Scientist: The target is a DUF6916 domain-containing protein from an Acidobacteriota bacterium: MLDQLTIETFEPLVGTTFWLHTQDETGRRKIQLRLERAAKVMESEAAHLPRNPFSLYFLGPGSIYLEQKIYHLTQEDAFPEGLDIFLVPISKEANGYQYEAVFV

The starting nanobody, numbered sequentially along the chain, is: QVQLQESGGGLVQAGGSLRLSCAASGSTSGFYIMGWYRQAPGKEREFVAAIFLGGATRYADSVKGRFTISRDNAKNTVYLQMNSLKPEDTAVYYCAVLLRENPFGMYWGQGTQVTVSS

Here is the predicted structure of the unmutated complex.
Amino acid sequence: MLDQLTIETFEPLVGTTFWLHTQDETGRRKIQLRLERAAKVMESEAAHLPRNPFSLYFLGPGSIYLEQKIYHLTQEDAFPEGLDIFLVPISKEANGYQYEAVFV
Amino acid sequence: QVQLQESGGGLVQAGGSLRLSCAASGSTSGFYIMGWYRQAPGKEREFVAAIFLGGATRYADSVKGRFTISRDNAKNTVYLQMNSLKPEDTAVYYCAVLLRENPFGMYWGQGTQVTVSS
Repeated sequence: MLDQLTIETFEPLVGTTFWLHTQDETGRRKIQLRLERAAKVMESEAAHLPRNPFSLYFLGPGSIYLEQKIYHLTQEDAFPEGLDIFLVPISKEANGYQYEAVFV
Repeated sequence: QVQLQESGGGLVQAGGSLRLSCAASGSTSGFYIMGWYRQAPGKEREFVAAIFLGGATRYADSVKGRFTISRDNAKNTVYLQMNSLKPEDTAVYYCAVLLRENPFGMYWGQGTQVTVSS
């Protein structure tokens, strides 16, 4: 389950493509997200938690804004069946929208 | 029950080479990821290298060009060839795997010490 994931599972995947699976008026869509970074949260905030929390940062296209919600993401090498990940838009960059997934 | 056994660590002079091995057992469907991580005293564990089921590899920038990861799927064994070793490579090296049948958490070996003397 998602509560068993740790930052080490994602570290080898930094720089790889994740596919976000969604649906619009024309049917099913795949939106390309690049995993840009995995980062640990400060240890002082993690002392009472069952795992060390971490965040994943994804970059998506600037042509598509993804609202805060749970999305189904696949990754070809490690998660071909996918994970349901809560994404939060956190900024608009020159080359797209950035999103954060927090794992606590 | 997944079991990982690392071997091949030891003491080596700077510029030398070592080959680490990790034999994995207990998976019913194999491993999406087989990888190596390391932890030096007083530092956080860090990623070193990984090989995916399809053969693609990833390396930390600090080891690119010096370390090579490979796997033998018939033996469920992953190897780390470490060349041009530096004192800053000194650490406990851990094998870790992500199971295909339960891809939510990694399983970890007990670690093997690598010490690079100047």

Colleague: All structures and binding changes here come from a computational model that scores predicted interfaces, not from measurements.

Scientist: What does I33V+F52N+N102I+M106A do to the nanobody?

Colleague: I33 in CDR1 rests on the target's A78, and F52 in CDR2 on its P12, L13 and D77. In CDR3, N102 grazes target Q4, while M106 lies against target E8 and T9. Predicted affinity is far lower, with no reliable pose, so the parent stays. Losing nonpolar bulk may be responsible, but no single substitution can be blamed.

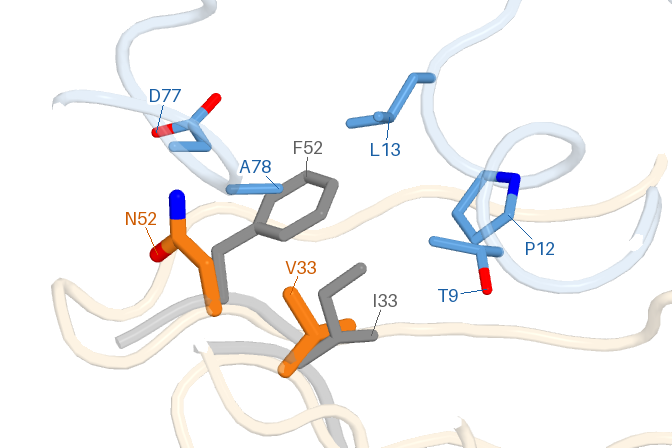
F52N and I33V, overlaid on the parent's pose near target P12, L13, D77 and A78, with old side chains gray, new ones orange and target residues blue. Throughout, dashed lines are the polar contacts of just the one model drawn; the description keeps to bonds found in a majority of the models.

Scientist: And R58N, where the CDR2 arginine only brushes the target's P12 and T16?

Colleague: The modelled interface improves, and this variant becomes the parent. N58 hydrogen-bonds to the target backbone at P12 and V14. A short amide probably meets that backbone more neatly than a long, flexible arginine.

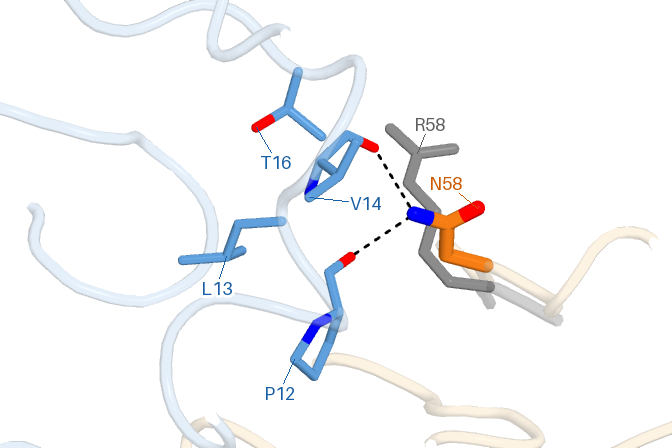
R58N beside target P12, L13, V14 and T16.

Scientist: Y32 in CDR1 packs against target A78 and P80. What about Y32R?

Colleague: Predicted binding is essentially unchanged, so the parent keeps tyrosine. Arginine preserves that packing and adds a salt bridge to target E81. An exposed ion pair may gain little, since both charges must give up water.

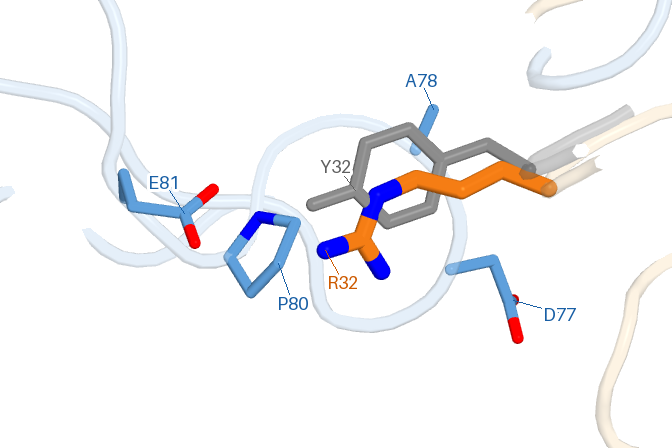
Y32R with target D77, A78, P80 and E81.

Scientist: How does Y32N+I33F+F104Y fare?

Colleague: Y32 and I33 both touch target A78, while F104 in CDR3 sits on target M1 and makes a backbone hydrogen bond with L5. Predicted affinity hardly moves, and the parent stands. N32 hydrogen-bonds to the target's A78 backbone, F33 packs against its T9 and P12, and Y104 covers its M1, L5 and L83. The combination seems tolerated, though gains and losses could cancel.

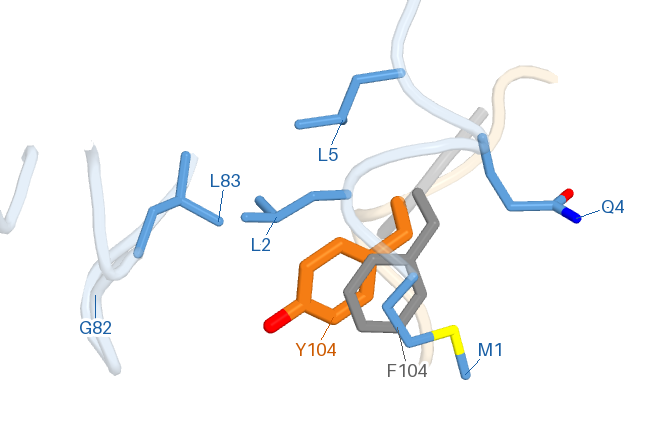
F104Y among target M1, L5 and L83.

Scientist: What about I33L alone, at the contact with target A78?

Colleague: It is predicted to weaken binding and is not kept. Leucine packs on target P12 instead. The two side chains differ only in branching, so the cost may come from shape and the lost A78 contact.

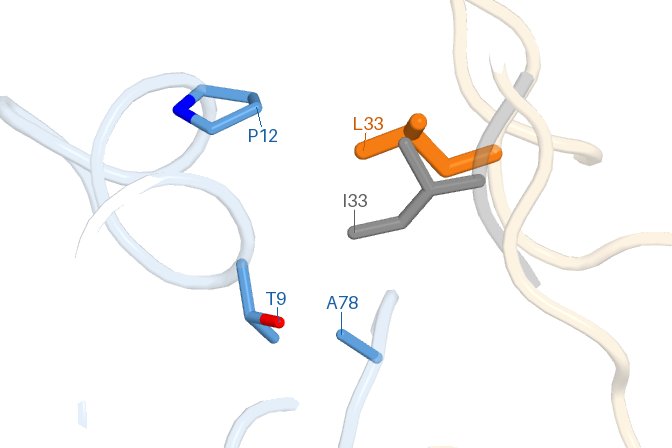
I33L near target T9, P12 and A78.

Scientist: Next is A50I+F52Y+F104A+G105S.

Colleague: A50 in CDR2 and F52 both meet target P12. F104 contacts target M1 and L5, and G105 skims Q4. The modelled interface deteriorates sharply, leaving no dependable pose, and the parent is retained. Crowding at P12 and removal of the ring at 104 are both plausible causes.

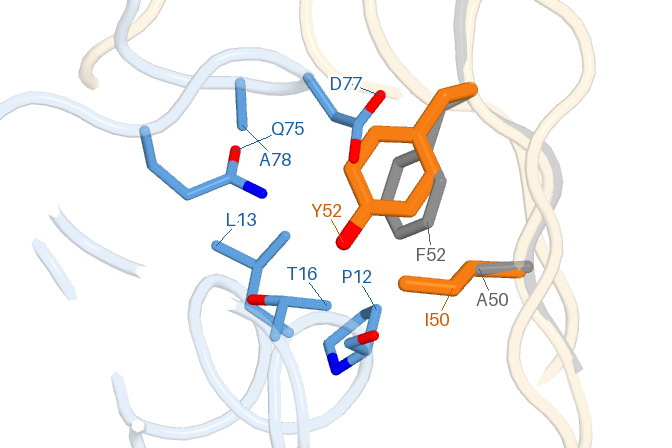
F52Y and A50I, overlaid on the parent's pose near target P12, L13 and D77.

Scientist: L53 in CDR2 has no lasting contact with the target. What does L53S do?

Colleague: Predicted binding stays about level, and the parent is unchanged. Serine makes no stable contact either, which probably explains the indifference.

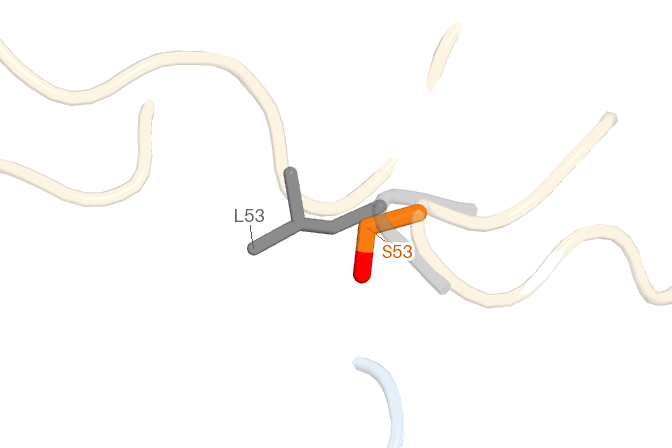
L53S, with no target residue close enough to draw.

Scientist: And I33N+A56K+P103I?

Colleague: I33 leans on target A78. A56 in CDR2 just reaches target D77, and P103 in CDR3 lightly touches target L5 and F79. Predicted binding is greatly reduced, with no trustworthy pose, so none is kept. Asparagine makes a nonpolar contact polar, and losing proline could loosen CDR3, but these effects cannot be separated.

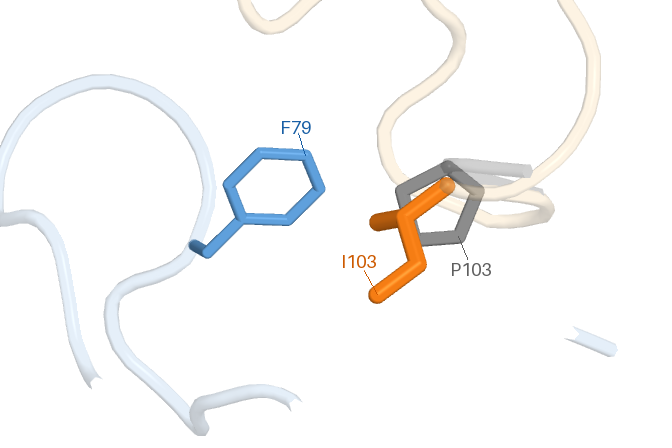
P103I beside target F79.

Scientist: What happens with Y32V+L53S+G105H?

Colleague: Y32 lies on target A78 and P80, L53 is free of the target, and G105 grazes its Q4. Predicted affinity is higher, making this the new parent. V32 only brushes target D77, and neither S53 nor H105 holds a contact. Elsewhere, P103 settles on target F79, and F104 packs on target L5 but loses its backbone hydrogen bond there. I33 leaves target A78, and M106 leaves T9. The loops may be reseating, though the contacts don't clearly explain the gain.

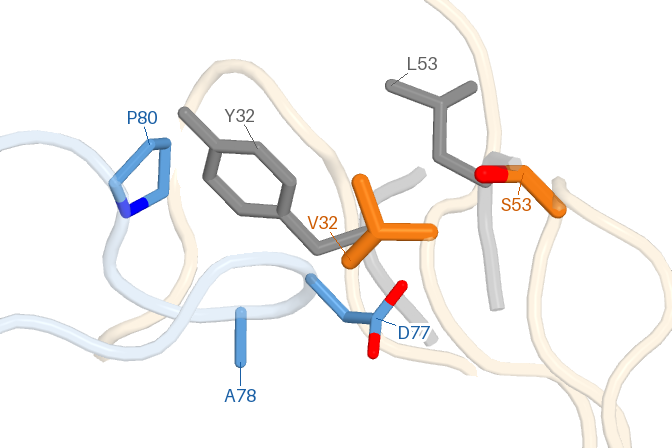
Y32V and L53S near target D77, A78 and P80.

Scientist: From that parent, what about V32H+L98S+F104L?

Colleague: V32 skims target D77, L98 in CDR3 rests on target T9, and F104 covers target M1, L5 and L83. The modelled interface deteriorates badly, and the variant is dropped. H32 hydrogen-bonds to the target backbone at D77 and A78. L104 trades target M1 for F79 and gains a backbone hydrogen bond to T9, while S98 loses contact. The new bonds apparently cannot offset what is lost, perhaps nonpolar packing by CDR3.

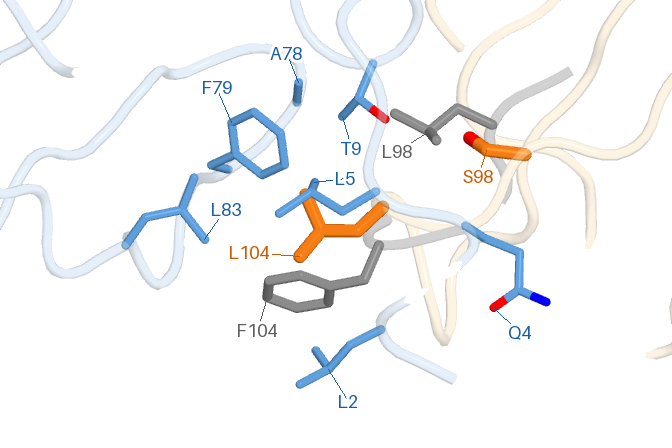
F104L and L98S near target L5, T9, F79 and L83.

Scientist: M106 packs against target E8. How does M106R do?

Colleague: Predicted affinity is lower, so methionine stays. R106 packs on target T9 and hydrogen-bonds to the E8 backbone, without pairing with its charge. The nanobody's framework R45 loses its salt bridge to E8, and L98 shifts from target T9 to A78. The extra arginine may disrupt an arrangement that already serves that glutamate.

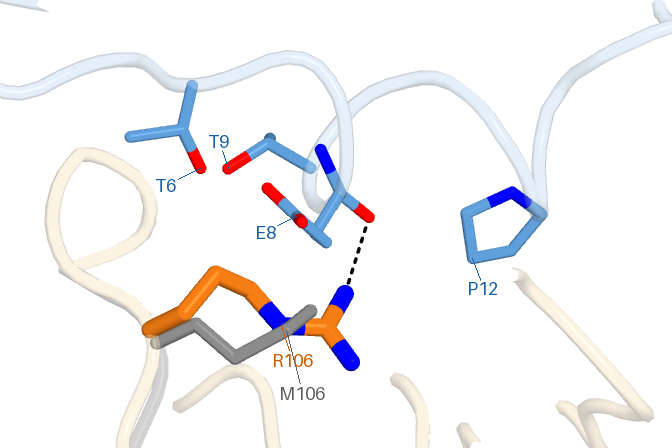
M106R beside target E8 and T9.

Scientist: And A50G+F52W+L98M+F104N?

Colleague: A50 and F52 share target P12, L98 touches target T9, and F104 sits on the target's M1, L5 and L83. This is predicted to weaken binding severely, no convincing pose emerges, and the parent stands. Asparagine seems a poor partner for that hydrophobic patch, and tryptophan may be too large at 52, but neither is tested alone.

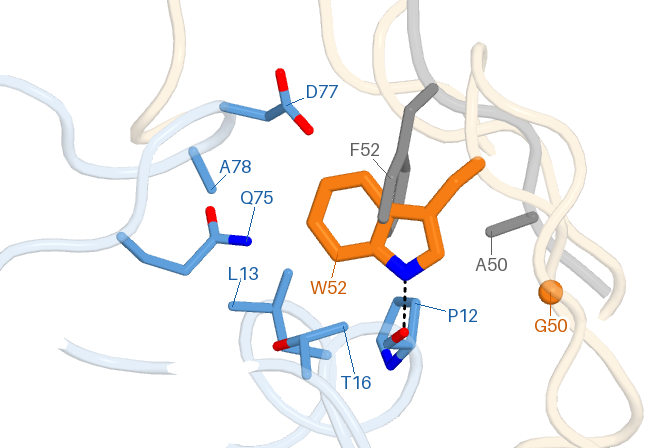
F52W and A50G, overlaid on the parent's pose near target P12, L13 and D77.

Scientist: What does F104V do by itself at that patch of target M1, L5 and L83?

Colleague: Predicted binding is reduced, so phenylalanine remains. Valine still touches target M1 and L5 but no longer reaches L83. Hydrophobicity alone seems insufficient: the side chain probably also needs to span the patch, as tyrosine does.

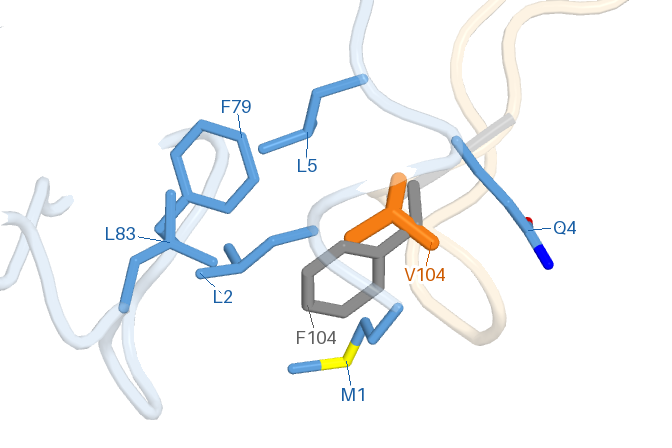
F104V among target M1, L5 and L83.

Scientist: Then V32R+F52N+F104I+M106N?

Colleague: V32 grazes target D77, F52 packs on the target's P12, L13 and D77, F104 on its hydrophobic patch, and M106 on its E8. Predicted affinity falls steeply, with no credible pose, and the parent is kept. The likely cause is shrinking several nonpolar side chains at once and turning some of them polar.

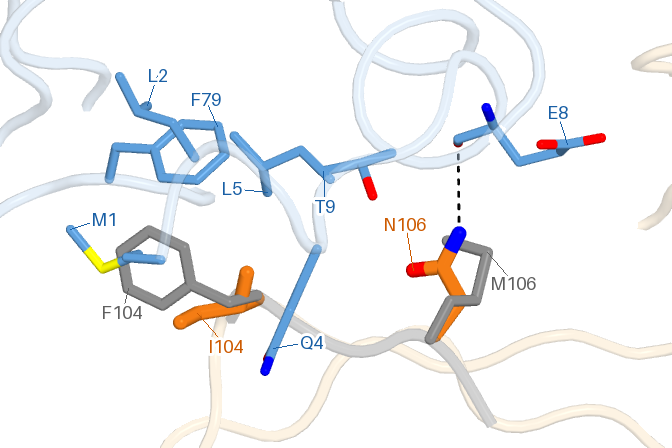
F104I and M106N near target M1, L5, E8 and T9.

Scientist: How about A50L+F52L+N58M+L98V?

Colleague: A50 and F52 touch target P12, N58 bonds to the target backbone at P12 and V14, and L98 meets target T9. The modelled interface deteriorates so far that no pose is reliable, and nothing carries forward. Methionine cannot replace the amide's hydrogen bonds, and leucine may crowd position 50, though either explanation is an inference.

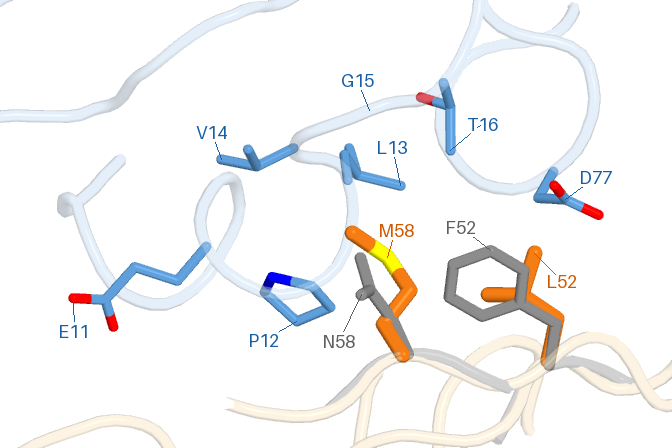
N58M and F52L, overlaid on the parent's pose near target P12, L13, V14 and D77.

Scientist: What about V32R+I33L+F52L+A56S?

Colleague: V32 brushes target D77, I33 now rests on target P12, F52 spans target P12, L13 and D77, and A56 has no regular partner. Predicted binding is improved, and this becomes the parent. R32 packs on target A78, hydrogen-bonds to its backbone and forms a salt bridge with target E81. L33 keeps P12, L52 keeps L13 and D77, and S56 stays free. The nanobody's S53 and G54 backbone now hydrogen-bond to D77, although L98 loses target T9.

The smaller L52 may let CDR2 approach that aspartate, but no substitution can take sole credit. Context seems to matter, since R32 is neutral and L33 unfavorable when each enters an earlier parent alone.

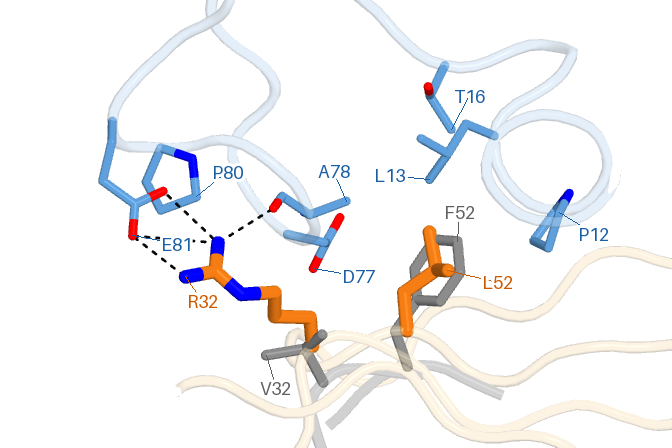
F52L and V32R near target L13, D77, A78 and E81.

Scientist: A50 still sits against target P12. What does A50Y do?

Colleague: Predicted affinity is much lower and the model finds no dependable pose, so alanine stays. This single substitution suggests there is no room for a ring against the proline. Crowding would also fit the variants carrying isoleucine or leucine here.

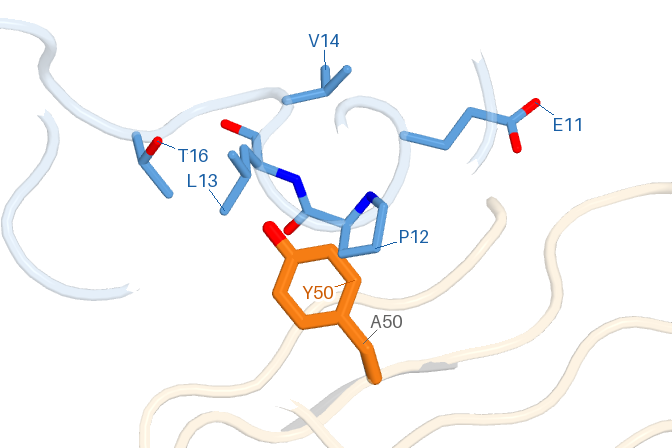
A50Y, overlaid on the parent's pose near target E11, P12 and L13.

Scientist: And R32Y+L52F+N58R, which restores those starting residues?

Colleague: R32 engages target A78 and E81, L52 touches target L13 and D77, and N58 bonds to the target backbone at P12 and V14. Predicted binding is sharply reduced, so the parent holds. Y32 packs on target D77, A78 and P80 without the salt bridge, F52 regains P12, and R58 keeps the hydrogen bond to V14 but not P12. S53 and G54 lose their bonds to D77. Added packing apparently cannot replace these polar contacts.

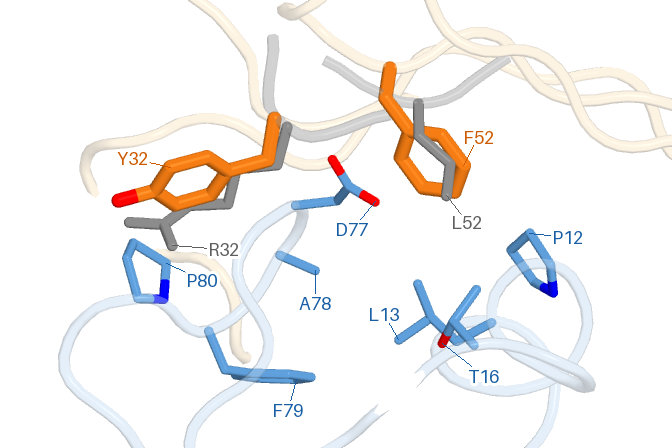
R32Y and L52F near target P12, L13, D77, A78 and P80.

Scientist: Which design is best overall?

Colleague: The one carrying Y32R+I33L+F52L+L53S+A56S+R58N+G105H relative to the start. Its predicted affinity is far higher, and its interface is modelled with confidence: QVQLQESGGGLVQAGGSLRLSCAASGSTSGFRLMGWYRQAPGKEREFVAAILSGGSTNYADSVKGRFTISRDNAKNTVYLQMNSLKPEDTAVYYCAVLLRENPFHMYWGQGTQVTVSS

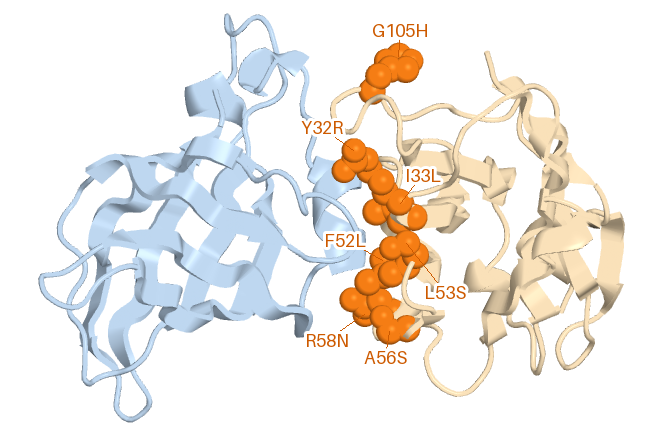
The whole final complex, with the target pale blue, the nanobody pale orange and side chains that differ from the start as orange spheres.

Scientist: So what does this target want from a binder?

Colleague: The predictions favor a close fit around the target's helical P12, using the nanobody's F47, L33 and a small A50, with asparagine at 58 bonding to the adjacent target backbone. They favor a large aromatic residue at 104 across target M1, L5 and L83, with P103 on target F79.

The target's acidic residues get specific partners. Its E8 meets the nanobody's Y37, R45, M106 and W108, its D77 meets S53 and G54 beside L52, and its E81 meets R32. The D77 and E81 contacts are favored as part of a combination. Framework E44 also pairs with target K40, though the framework is never varied.

The predictions argue against bulk at 50, a small side chain at 104, arginine at 58 or 106, and stripping several nonpolar contacts together. An added hydrogen bond or salt bridge does not by itself ensure higher predicted affinity, so its neighbors need to fit too.